# Nanobody design against the toxin RelE

Target, the addiction module toxin RelE from Bacillales: MSKQKYESEFHPKFFDTLDDATDHMTEEEFSMFYELFEHERKILEKNPYNNSRECKYGILREKGFRTMTFHSKLPKNGTGDMRIIFEVNEETKIVFYFAVGKRINERPRPADDIYSKAENMLKESQWNNN

Starting nanobody, numbered sequentially along the chain: QVQLVESGGGSVQAGGSLRLSCAASGQISSILTVGWFRQAPGKEREGVAALLINFNFTYYADSVKGRFTVSLDNAKNTVYLQMNSLKPEDTALYYCAAGDIFASRRLDEEKYKYWGQGTQVTVSA

Folding the sequences together gives this model.
Amino acid sequence: MSKQKYESEFHPKFFDTLDDATDHMTEEEFSMFYELFEHERKILEKNPYNNSRECKYGILREKGFRTMTFHSKLPKNGTGDMRIIFEVNEETKIVFYFAVGKRINERPRPADDIYSKAENMLKESQWNNN
Amino acid sequence: QVQLVESGGGSVQAGGSLRLSCAASGQISSILTVGWFRQAPGKEREGVAALLINFNFTYYADSVKGRFTVSLDNAKNTVYLQMNSLKPEDTALYYCAAGDIFASRRLDEEKYKYWGQGTQVTVSA
Repeated sequence: MSKQKYESEFHPKFFDTLDDATDHMTEEEFSMFYELFEHERKILEKNPYNNSRECKYGILREKGFRTMTFHSKLPKNGTGDMRIIFEVNEETKIVFYFAVGKRINERPRPADDIYSKAENMLKESQWNNN
Repeated sequence: QVQLVESGGGSVQAGGSLRLSCAASGQISSILTVGWFRQAPGKEREGVAALLINFNFTYYADSVKGRFTVSLDNAKNTVYLQMNSLKPEDTALYYCAAGDIFASRRLDEEKYKYWGQGTQVTVSA
């Protein structure tokens, strides 16, 4: 049994973002995605810093979010198409999962891009104060 | 193939409590989400609560939030719905349902593959 150094917590809308990213998948595609996603989550919870980076821009950077890249399917080709956006609380040893989704590297950045979705989630929380 | 059996329904006065059980059997390793639904006479069936098993993450309808709690007993393959501070409006046939995670727009019944037969809850004023 491997030692898990961090516990997981999830933003209330995290699984909404997961559903949005996987809604198009067949059962077989989802099964493969789920294995890849869980593998990456276990890696994060052992060491959330090694395979992730700080978000570089905007409100996600200002709030101290990190991002990790992974592939939604096998075989792995090029840069992974998915991102997990999260933060780490070192006092409690919690990885807080904020959002997950597909990176759409287009200009201007589309609303469906995961960073756009995550930014909107932050703005909604501030506006609604919930 | 998954079979779900609800139990624990009954009659109670307003302000009372009941605990419903959903026992799962069969090929349950494929189940990622368990949902509770209810249907009052003359109304459409509505989602009450959902549990994402592998994440121990729960959702509640606004009408039951703070009063109802979902829990899981892995040893018994049973999900519970603890219903407190019951109101006459909670009177309904309660169903347990199971599905996968992307079908779990959590309280969206059309995405749940397996259903129990229901257990009646009646709350008198």

All structures and effects on binding described here come from computation, not experiment.

## 1. Binder positions 59, 101, 105 and 106

This mutant changes tyrosine 59 to tryptophan, isoleucine 101 to valine, arginine 105 to isoleucine and arginine 106 to lysine. Tyr59 grazes the target and Ile101 has no steady contact, while the CDR3 arginines form salt bridges with target Asp16, Asp19 and Asp20.

The variant is predicted to bind far worse. No reliable complex emerges. Disrupted charge pairing may contribute, but the four replacements cannot be separated.

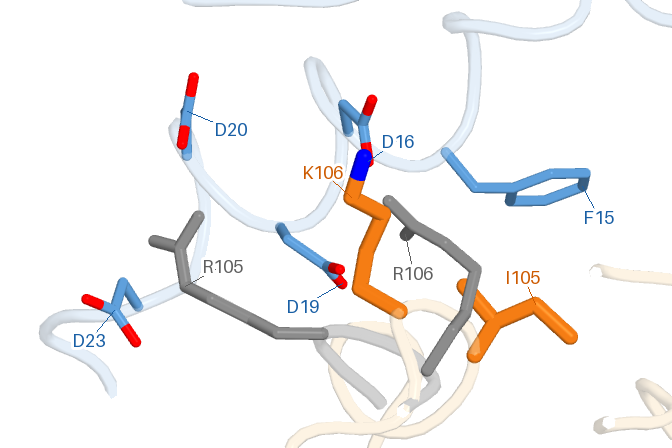
Arginine 105 to isoleucine and arginine 106 to lysine, overlaid on the parent's pose near target Asp16, Asp19 and Asp20, with old side chains gray, new ones orange and target residues blue. The close-ups each come from a single predicted structure, whose polar contacts are dashed; the discussion ignores those that don't recur across predictions.

## 2. Binder position 102

The replacement is phenylalanine 102 to isoleucine, removing a CDR3 ring that rests against target Phe30.

Introducing it should leave predicted binding about the same, so the parent stays. Ile102 meets target Leu18 instead, and binder Ser104 gains a backbone hydrogen bond to target Asp19, while Arg105 loses its salt bridge. These changes may cancel.

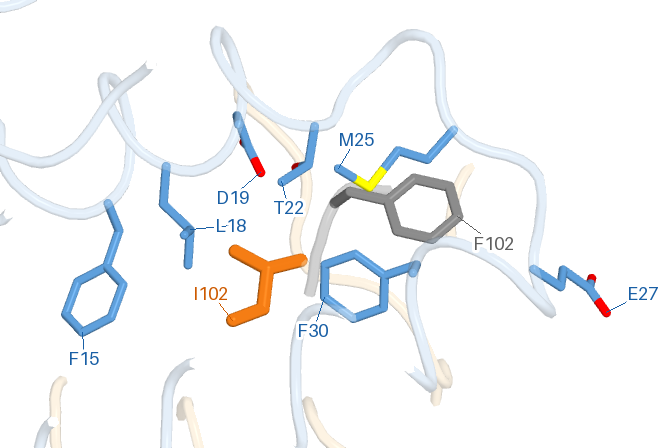
Phenylalanine 102 to isoleucine, with target Leu18 and Phe30.

## 3. Binder positions 57, 59, 102 and 106

This mutant changes phenylalanine 57 to isoleucine, tyrosine 59 to aspartate, phenylalanine 102 to tryptophan and arginine 106 to glutamine. Phe57 covers target Phe10, Pro12 and Phe15, with Tyr59 at the margin; Phe102 meets target Phe30, and Arg106 pairs with target Asp16 and Asp19.

Should these be adopted, the target is expected to be held far more weakly. The binder's placement becomes uncertain, perhaps because it loses both ring packing and charge complementarity.

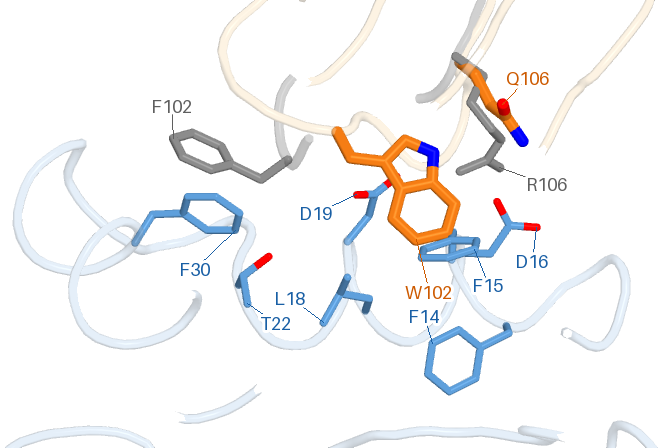
Phenylalanine 102 to tryptophan and arginine 106 to glutamine, overlaid on the parent's pose near target Asp16, Asp19 and Phe30.

## 4. Binder positions 54, 100, 101 and 104

The replacements are asparagine 54 to aspartate, aspartate 100 to asparagine, isoleucine 101 to arginine and serine 104 to alanine. Asn54 hydrogen-bonds to target Tyr34, Ser104 brushes target Asp19, and the other two lack steady contacts.

This variant is predicted to bind better and becomes the parent. Arg101 hydrogen-bonds to the target backbone at Thr22, Met25 and Thr26 and lies against Phe30. Asp54 keeps the existing bond, Ala104's backbone bonds to target Asp19, and binder Lys111 pairs with target Asp23. Arginine's reach and multiple donors plausibly suit this stretch of backbone, though no replacement is tested alone.

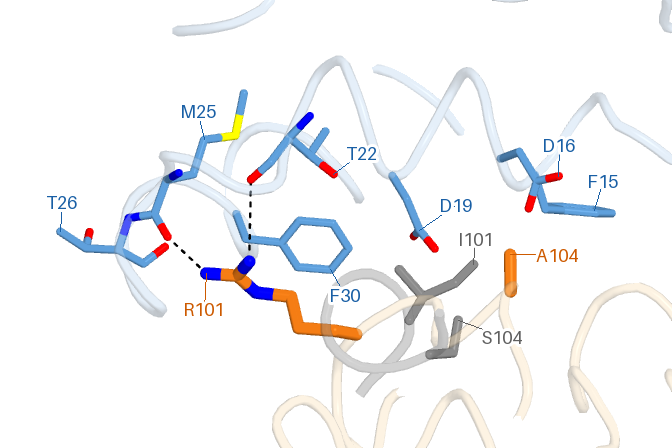
Isoleucine 101 to arginine and serine 104 to alanine, with target Asp19, Thr22, Met25 and Thr26.

## 5. Binder positions 57 and 101

This mutant changes phenylalanine 57 to leucine and arginine 101 to tyrosine. Phe57 spans three nonpolar target residues, and Arg101 makes three bonds to the target backbone.

Introducing the pair is expected to lower binding. Leu57 retains only target Phe15, and Tyr101 bonds to the backbone of target Glu27 alone, though it still meets Phe30. Either reduction could explain the decline.

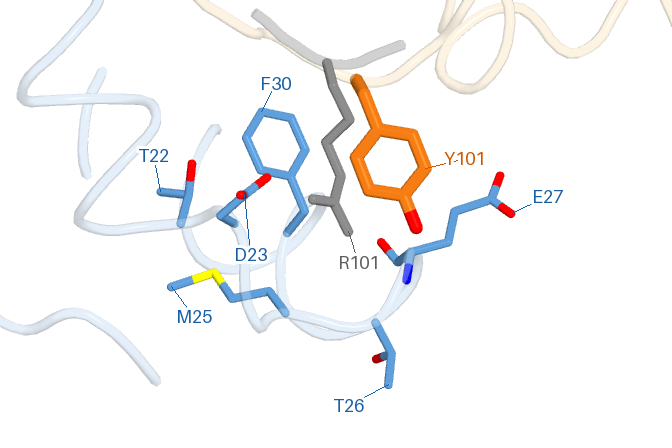
Arginine 101 to tyrosine, with target Thr22, Met25, Thr26, Glu27 and Phe30.

## 6. Binder positions 55, 100, 102 and 103

The replacements are phenylalanine 55 to aspartate, asparagine 100 to tyrosine, phenylalanine 102 to tyrosine and alanine 103 to lysine. Phe55, in CDR2, sits among target Phe10, Phe15, Tyr34, Phe37, Glu38 and Arg41. Phe102 now contacts target Leu18, Phe30 and Tyr34; the other two are peripheral.

With these adopted, the modelled hold on the target is far weaker. No dependable arrangement is found. A carboxylate in the largely aromatic pocket is one likely cost.

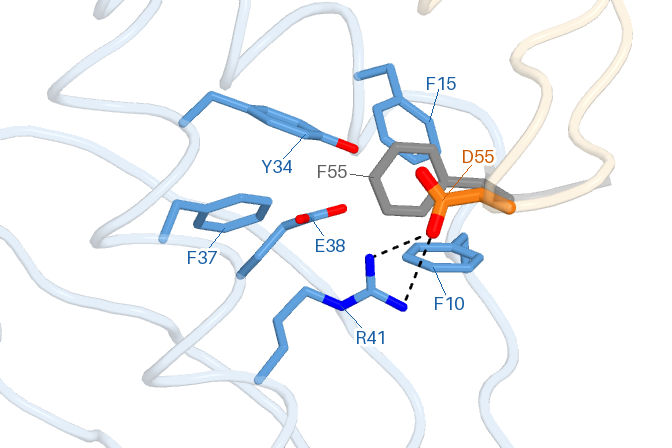
Phenylalanine 55 to aspartate, with target Phe10, Phe15, Tyr34 and Glu38.

## 7. Binder positions 55, 59, 101 and 105

This mutant changes phenylalanine 55 to isoleucine, tyrosine 59 to leucine, arginine 101 to isoleucine and arginine 105 to glutamate. Phe55 fills the aromatic pocket, Tyr59 skims target Pro12 and Phe15, Arg101 binds the target backbone, and Arg105 leans on target Asp16.

The variant's predicted binding is far worse. Its orientation is unresolved. Losing the ring, losing the backbone bonds and placing acid beside acid could each matter.

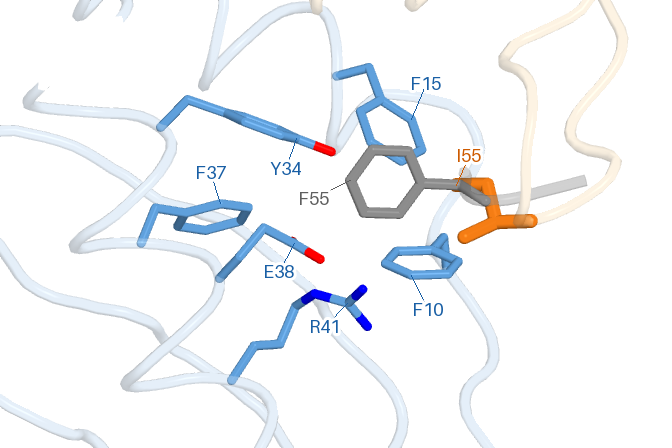
Phenylalanine 55 to isoleucine, overlaid on the parent's pose among target Phe10, Phe15, Tyr34 and Phe37.

## 8. Binder positions 52 and 102

The replacements are leucine 52 to glutamate and phenylalanine 102 to tryptophan. Leu52 touches target Phe15, and Phe102 touches target Leu18, Phe30 and Tyr34.

Introducing both is predicted to lower binding sharply. The model cannot place the binder reliably. Burying a charge against target Phe15 is probably costly, and the larger ring may add strain.

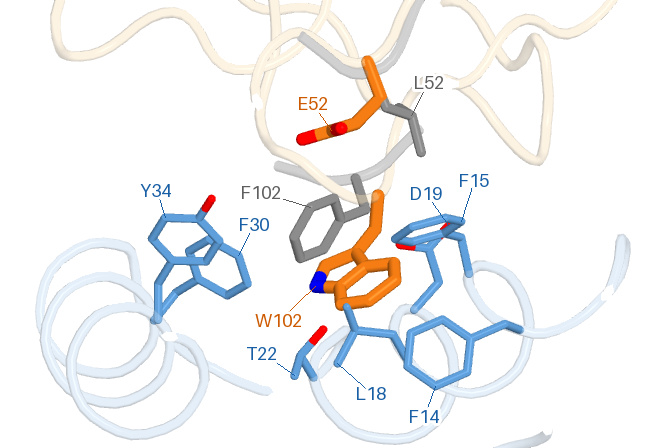
Leucine 52 to glutamate and phenylalanine 102 to tryptophan, overlaid on the parent's pose near target Phe15, Leu18, Phe30 and Tyr34.

## 9. Binder position 57

This mutant changes phenylalanine 57 to tryptophan, enlarging the ring over target Phe10, Pro12 and Phe15.

Should it be adopted, the target is expected to be held about equally tightly, and the parent stays. Trp57 meets the same three residues, suggesting room for a larger ring but little reward.

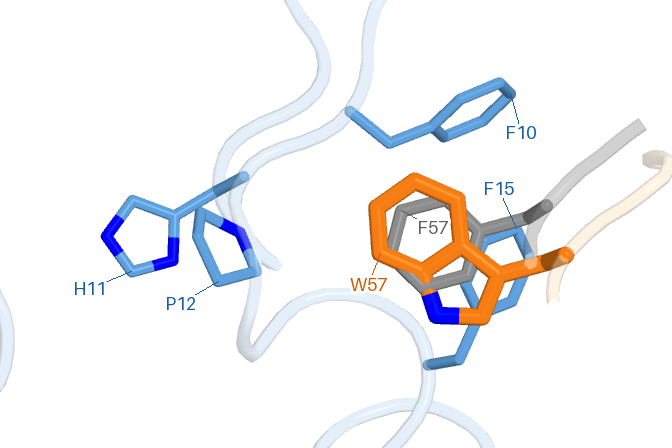
Phenylalanine 57 to tryptophan, with target Phe10, Pro12 and Phe15.

## 10. Binder positions 32, 59, 102 and 105

The replacements are leucine 32 to threonine, tyrosine 59 to asparagine, phenylalanine 102 to aspartate and arginine 105 to lysine. Leu32, in CDR1, and Phe102 both cover target Phe30 and Tyr34. Tyr59 is marginal, and Arg105 touches target Asp16.

This variant binds far worse in the prediction. No trustworthy complex forms, possibly because polar groups now face the target's hydrophobic patch.

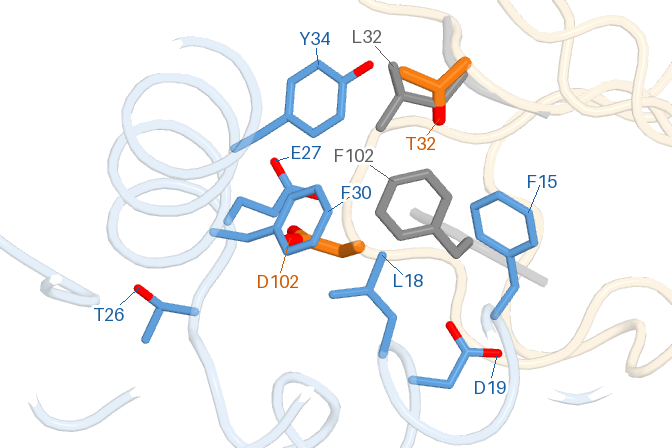
Leucine 32 to threonine and phenylalanine 102 to aspartate, overlaid on the parent's pose near target Leu18, Phe30 and Tyr34.

## 11. Binder position 55

This mutant changes phenylalanine 55 to tyrosine, adding a hydroxyl to the ring in the target's aromatic pocket.

Introducing it leaves computed binding essentially intact, and the parent stays. Tyr55 hydrogen-bonds to target Tyr34 and Glu38 but loses Phe37. The new bonds may only repay the lost packing and the cost of shedding water.

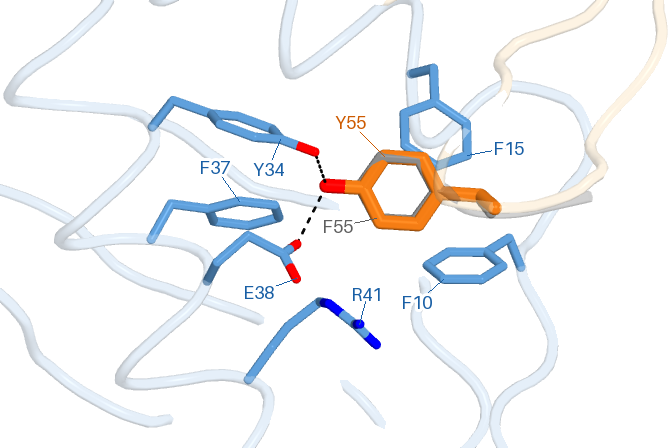
Phenylalanine 55 to tyrosine, with target Tyr34, Phe37 and Glu38.

## 12. Binder positions 102 and 105

The replacements are phenylalanine 102 to tryptophan and arginine 105 to aspartate. Phe102 rests on target Leu18, Phe30 and Tyr34, and Arg105 on target Asp16.

Should both be adopted, the target is predicted to be held more weakly. Trp102 keeps all three partners, whereas Asp105 has none, and binder Asp54 comes close to the like-charged target Glu38. Charge reversal near an acidic helix is a plausible cause, though the tryptophan may share responsibility.

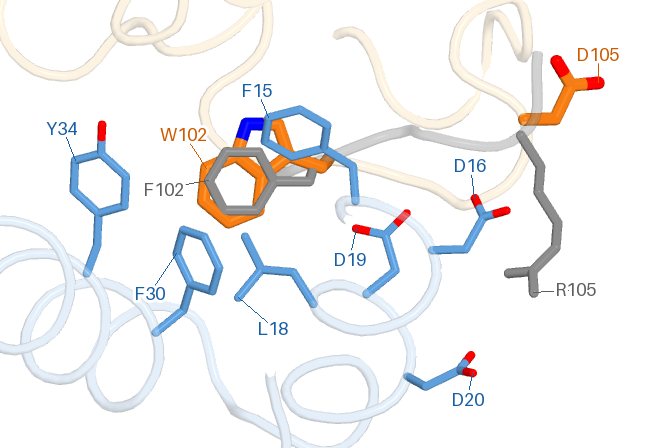
Phenylalanine 102 to tryptophan and arginine 105 to aspartate, with target Asp16, Leu18, Phe30 and Tyr34.

## 13. Binder positions 55 and 102

This mutant combines phenylalanine 55 to tyrosine with phenylalanine 102 to isoleucine. The old rings occupy the aromatic pocket and the target's Leu18, Phe30 and Tyr34 patch, respectively.

The variant is predicted to bind better and becomes the parent. Tyr55 again bonds to target Tyr34 and Glu38, while Ile102 exchanges target Phe30 for Phe15. Each replacement was neutral alone, the isoleucine in an earlier parent, so the gain may depend on their fitting together around target Phe15 and Tyr34.

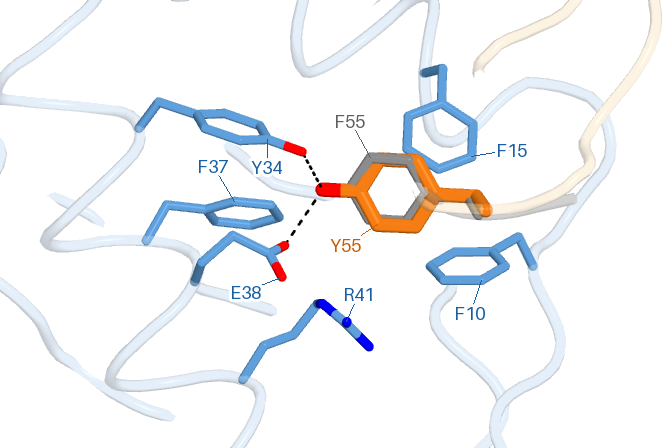
Phenylalanine 55 to tyrosine, with target Phe10, Phe15, Tyr34 and Glu38.

## 14. Binder position 103

The replacement is alanine 103 to valine, at a CDR3 position without steady target contact.

Introducing it is expected to raise binding, and it is carried forward. Val103 only grazes target Asp19, which explains little. However, Ile102 now also reaches target Phe30, and Ala104's backbone bonds to target Asp19, so the branched side chain may settle the loop.

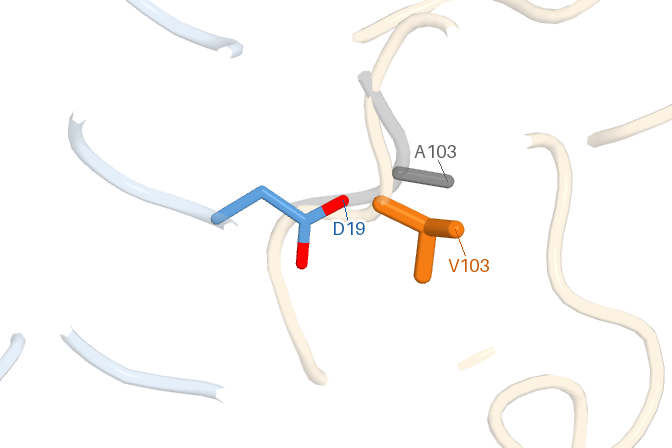
Alanine 103 to valine, beside target Asp19.

## 15. Binder positions 32, 55, 102 and 113

This mutant changes leucine 32 to tyrosine, tyrosine 55 to lysine, isoleucine 102 to phenylalanine and lysine 113 to isoleucine. The first three cover the target's aromatic residues, and Lys113 pairs with target Glu27.

With these adopted, the expected hold is far weaker. Tyr32 keeps its partners. Lys55 forms a salt bridge with target Glu38 but approaches the positive Arg41 and no longer packs against Tyr34. Phe102 loses target Leu18, Ile113 loses the salt bridge, and Ala104 lets go of target Asp19. These losses probably outweigh the one new ion pair.

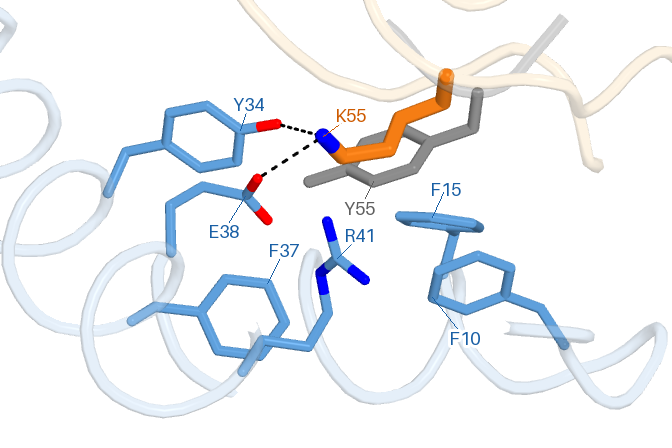
Tyrosine 55 to lysine, with target Tyr34, Glu38 and Arg41.

## 16. Binder position 55

The replacement is tyrosine 55 to glutamine. Tyr55 lies against target Phe10, Phe15, Tyr34 and Glu38, hydrogen-bonding to the last two.

This variant is predicted to bind far worse. Gln55 preserves both hydrogen bonds yet packs against only the two phenylalanines. The ring's broad surface therefore appears to matter more than those bonds.

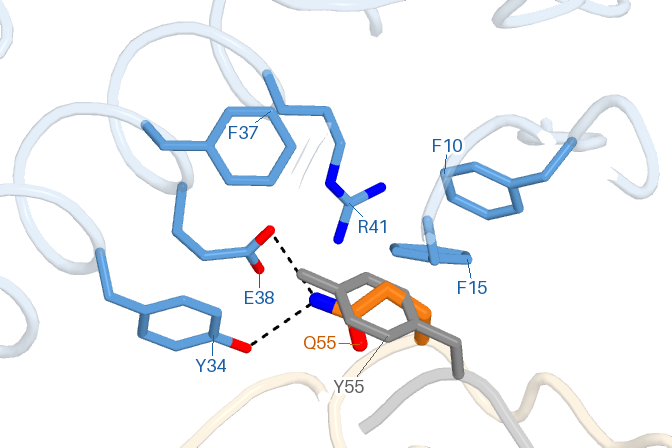
Tyrosine 55 to glutamine, with target Phe10, Phe15, Tyr34 and Glu38.

## What this target wants

The best design is mutant 14, carrying the replacements from mutants 4, 13 and 14. Its interface is modelled with confidence, and it is predicted to bind far better than the start.

Its sequence: QVQLVESGGGSVQAGGSLRLSCAASGQISSILTVGWFRQAPGKEREGVAALLIDYNFTYYADSVKGRFTVSLDNAKNTVYLQMNSLKPEDTALYYCAAGNRIVARRLDEEKYKYWGQGTQVTVSA

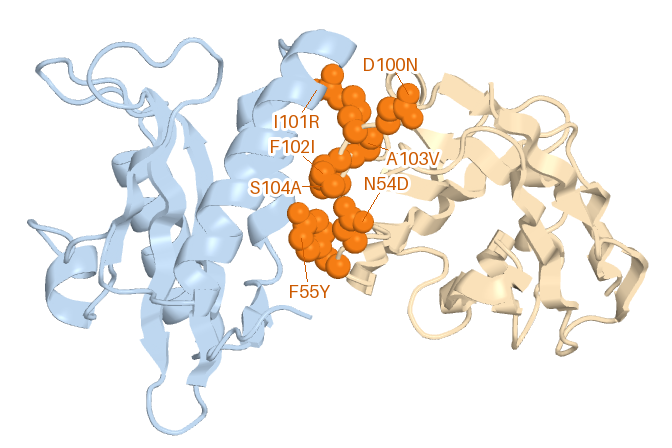
The final complex, with the target pale blue, the binder pale orange and side chains that differ from the start as orange spheres.

The predictions favor a hydrophobic core over target Phe10, Phe15, Leu18, Phe30 and Tyr34. The binder supplies it with an aromatic ring at 55, phenylalanine or tryptophan at 57, and leucines at 32 and 52. Tyr55 does best when paired with Ile102, and valine at 103 seems to support the neighboring contacts.

Around that core, they favor hydrogen-bond donors and positive charge. Binder Arg101 reaches the target backbone, while Arg105, Arg106, Lys111 and Lys113 pair with target Asp16, Asp19, Asp20, Asp23 and Glu27.

The clearest thing to avoid is losing the ring at 55, even when hydrogen bonds survive. Acidic residues at binder positions 52, 55, 102 and 105, and removal of Arg101, also look unfavorable, although each appears only alongside other replacements.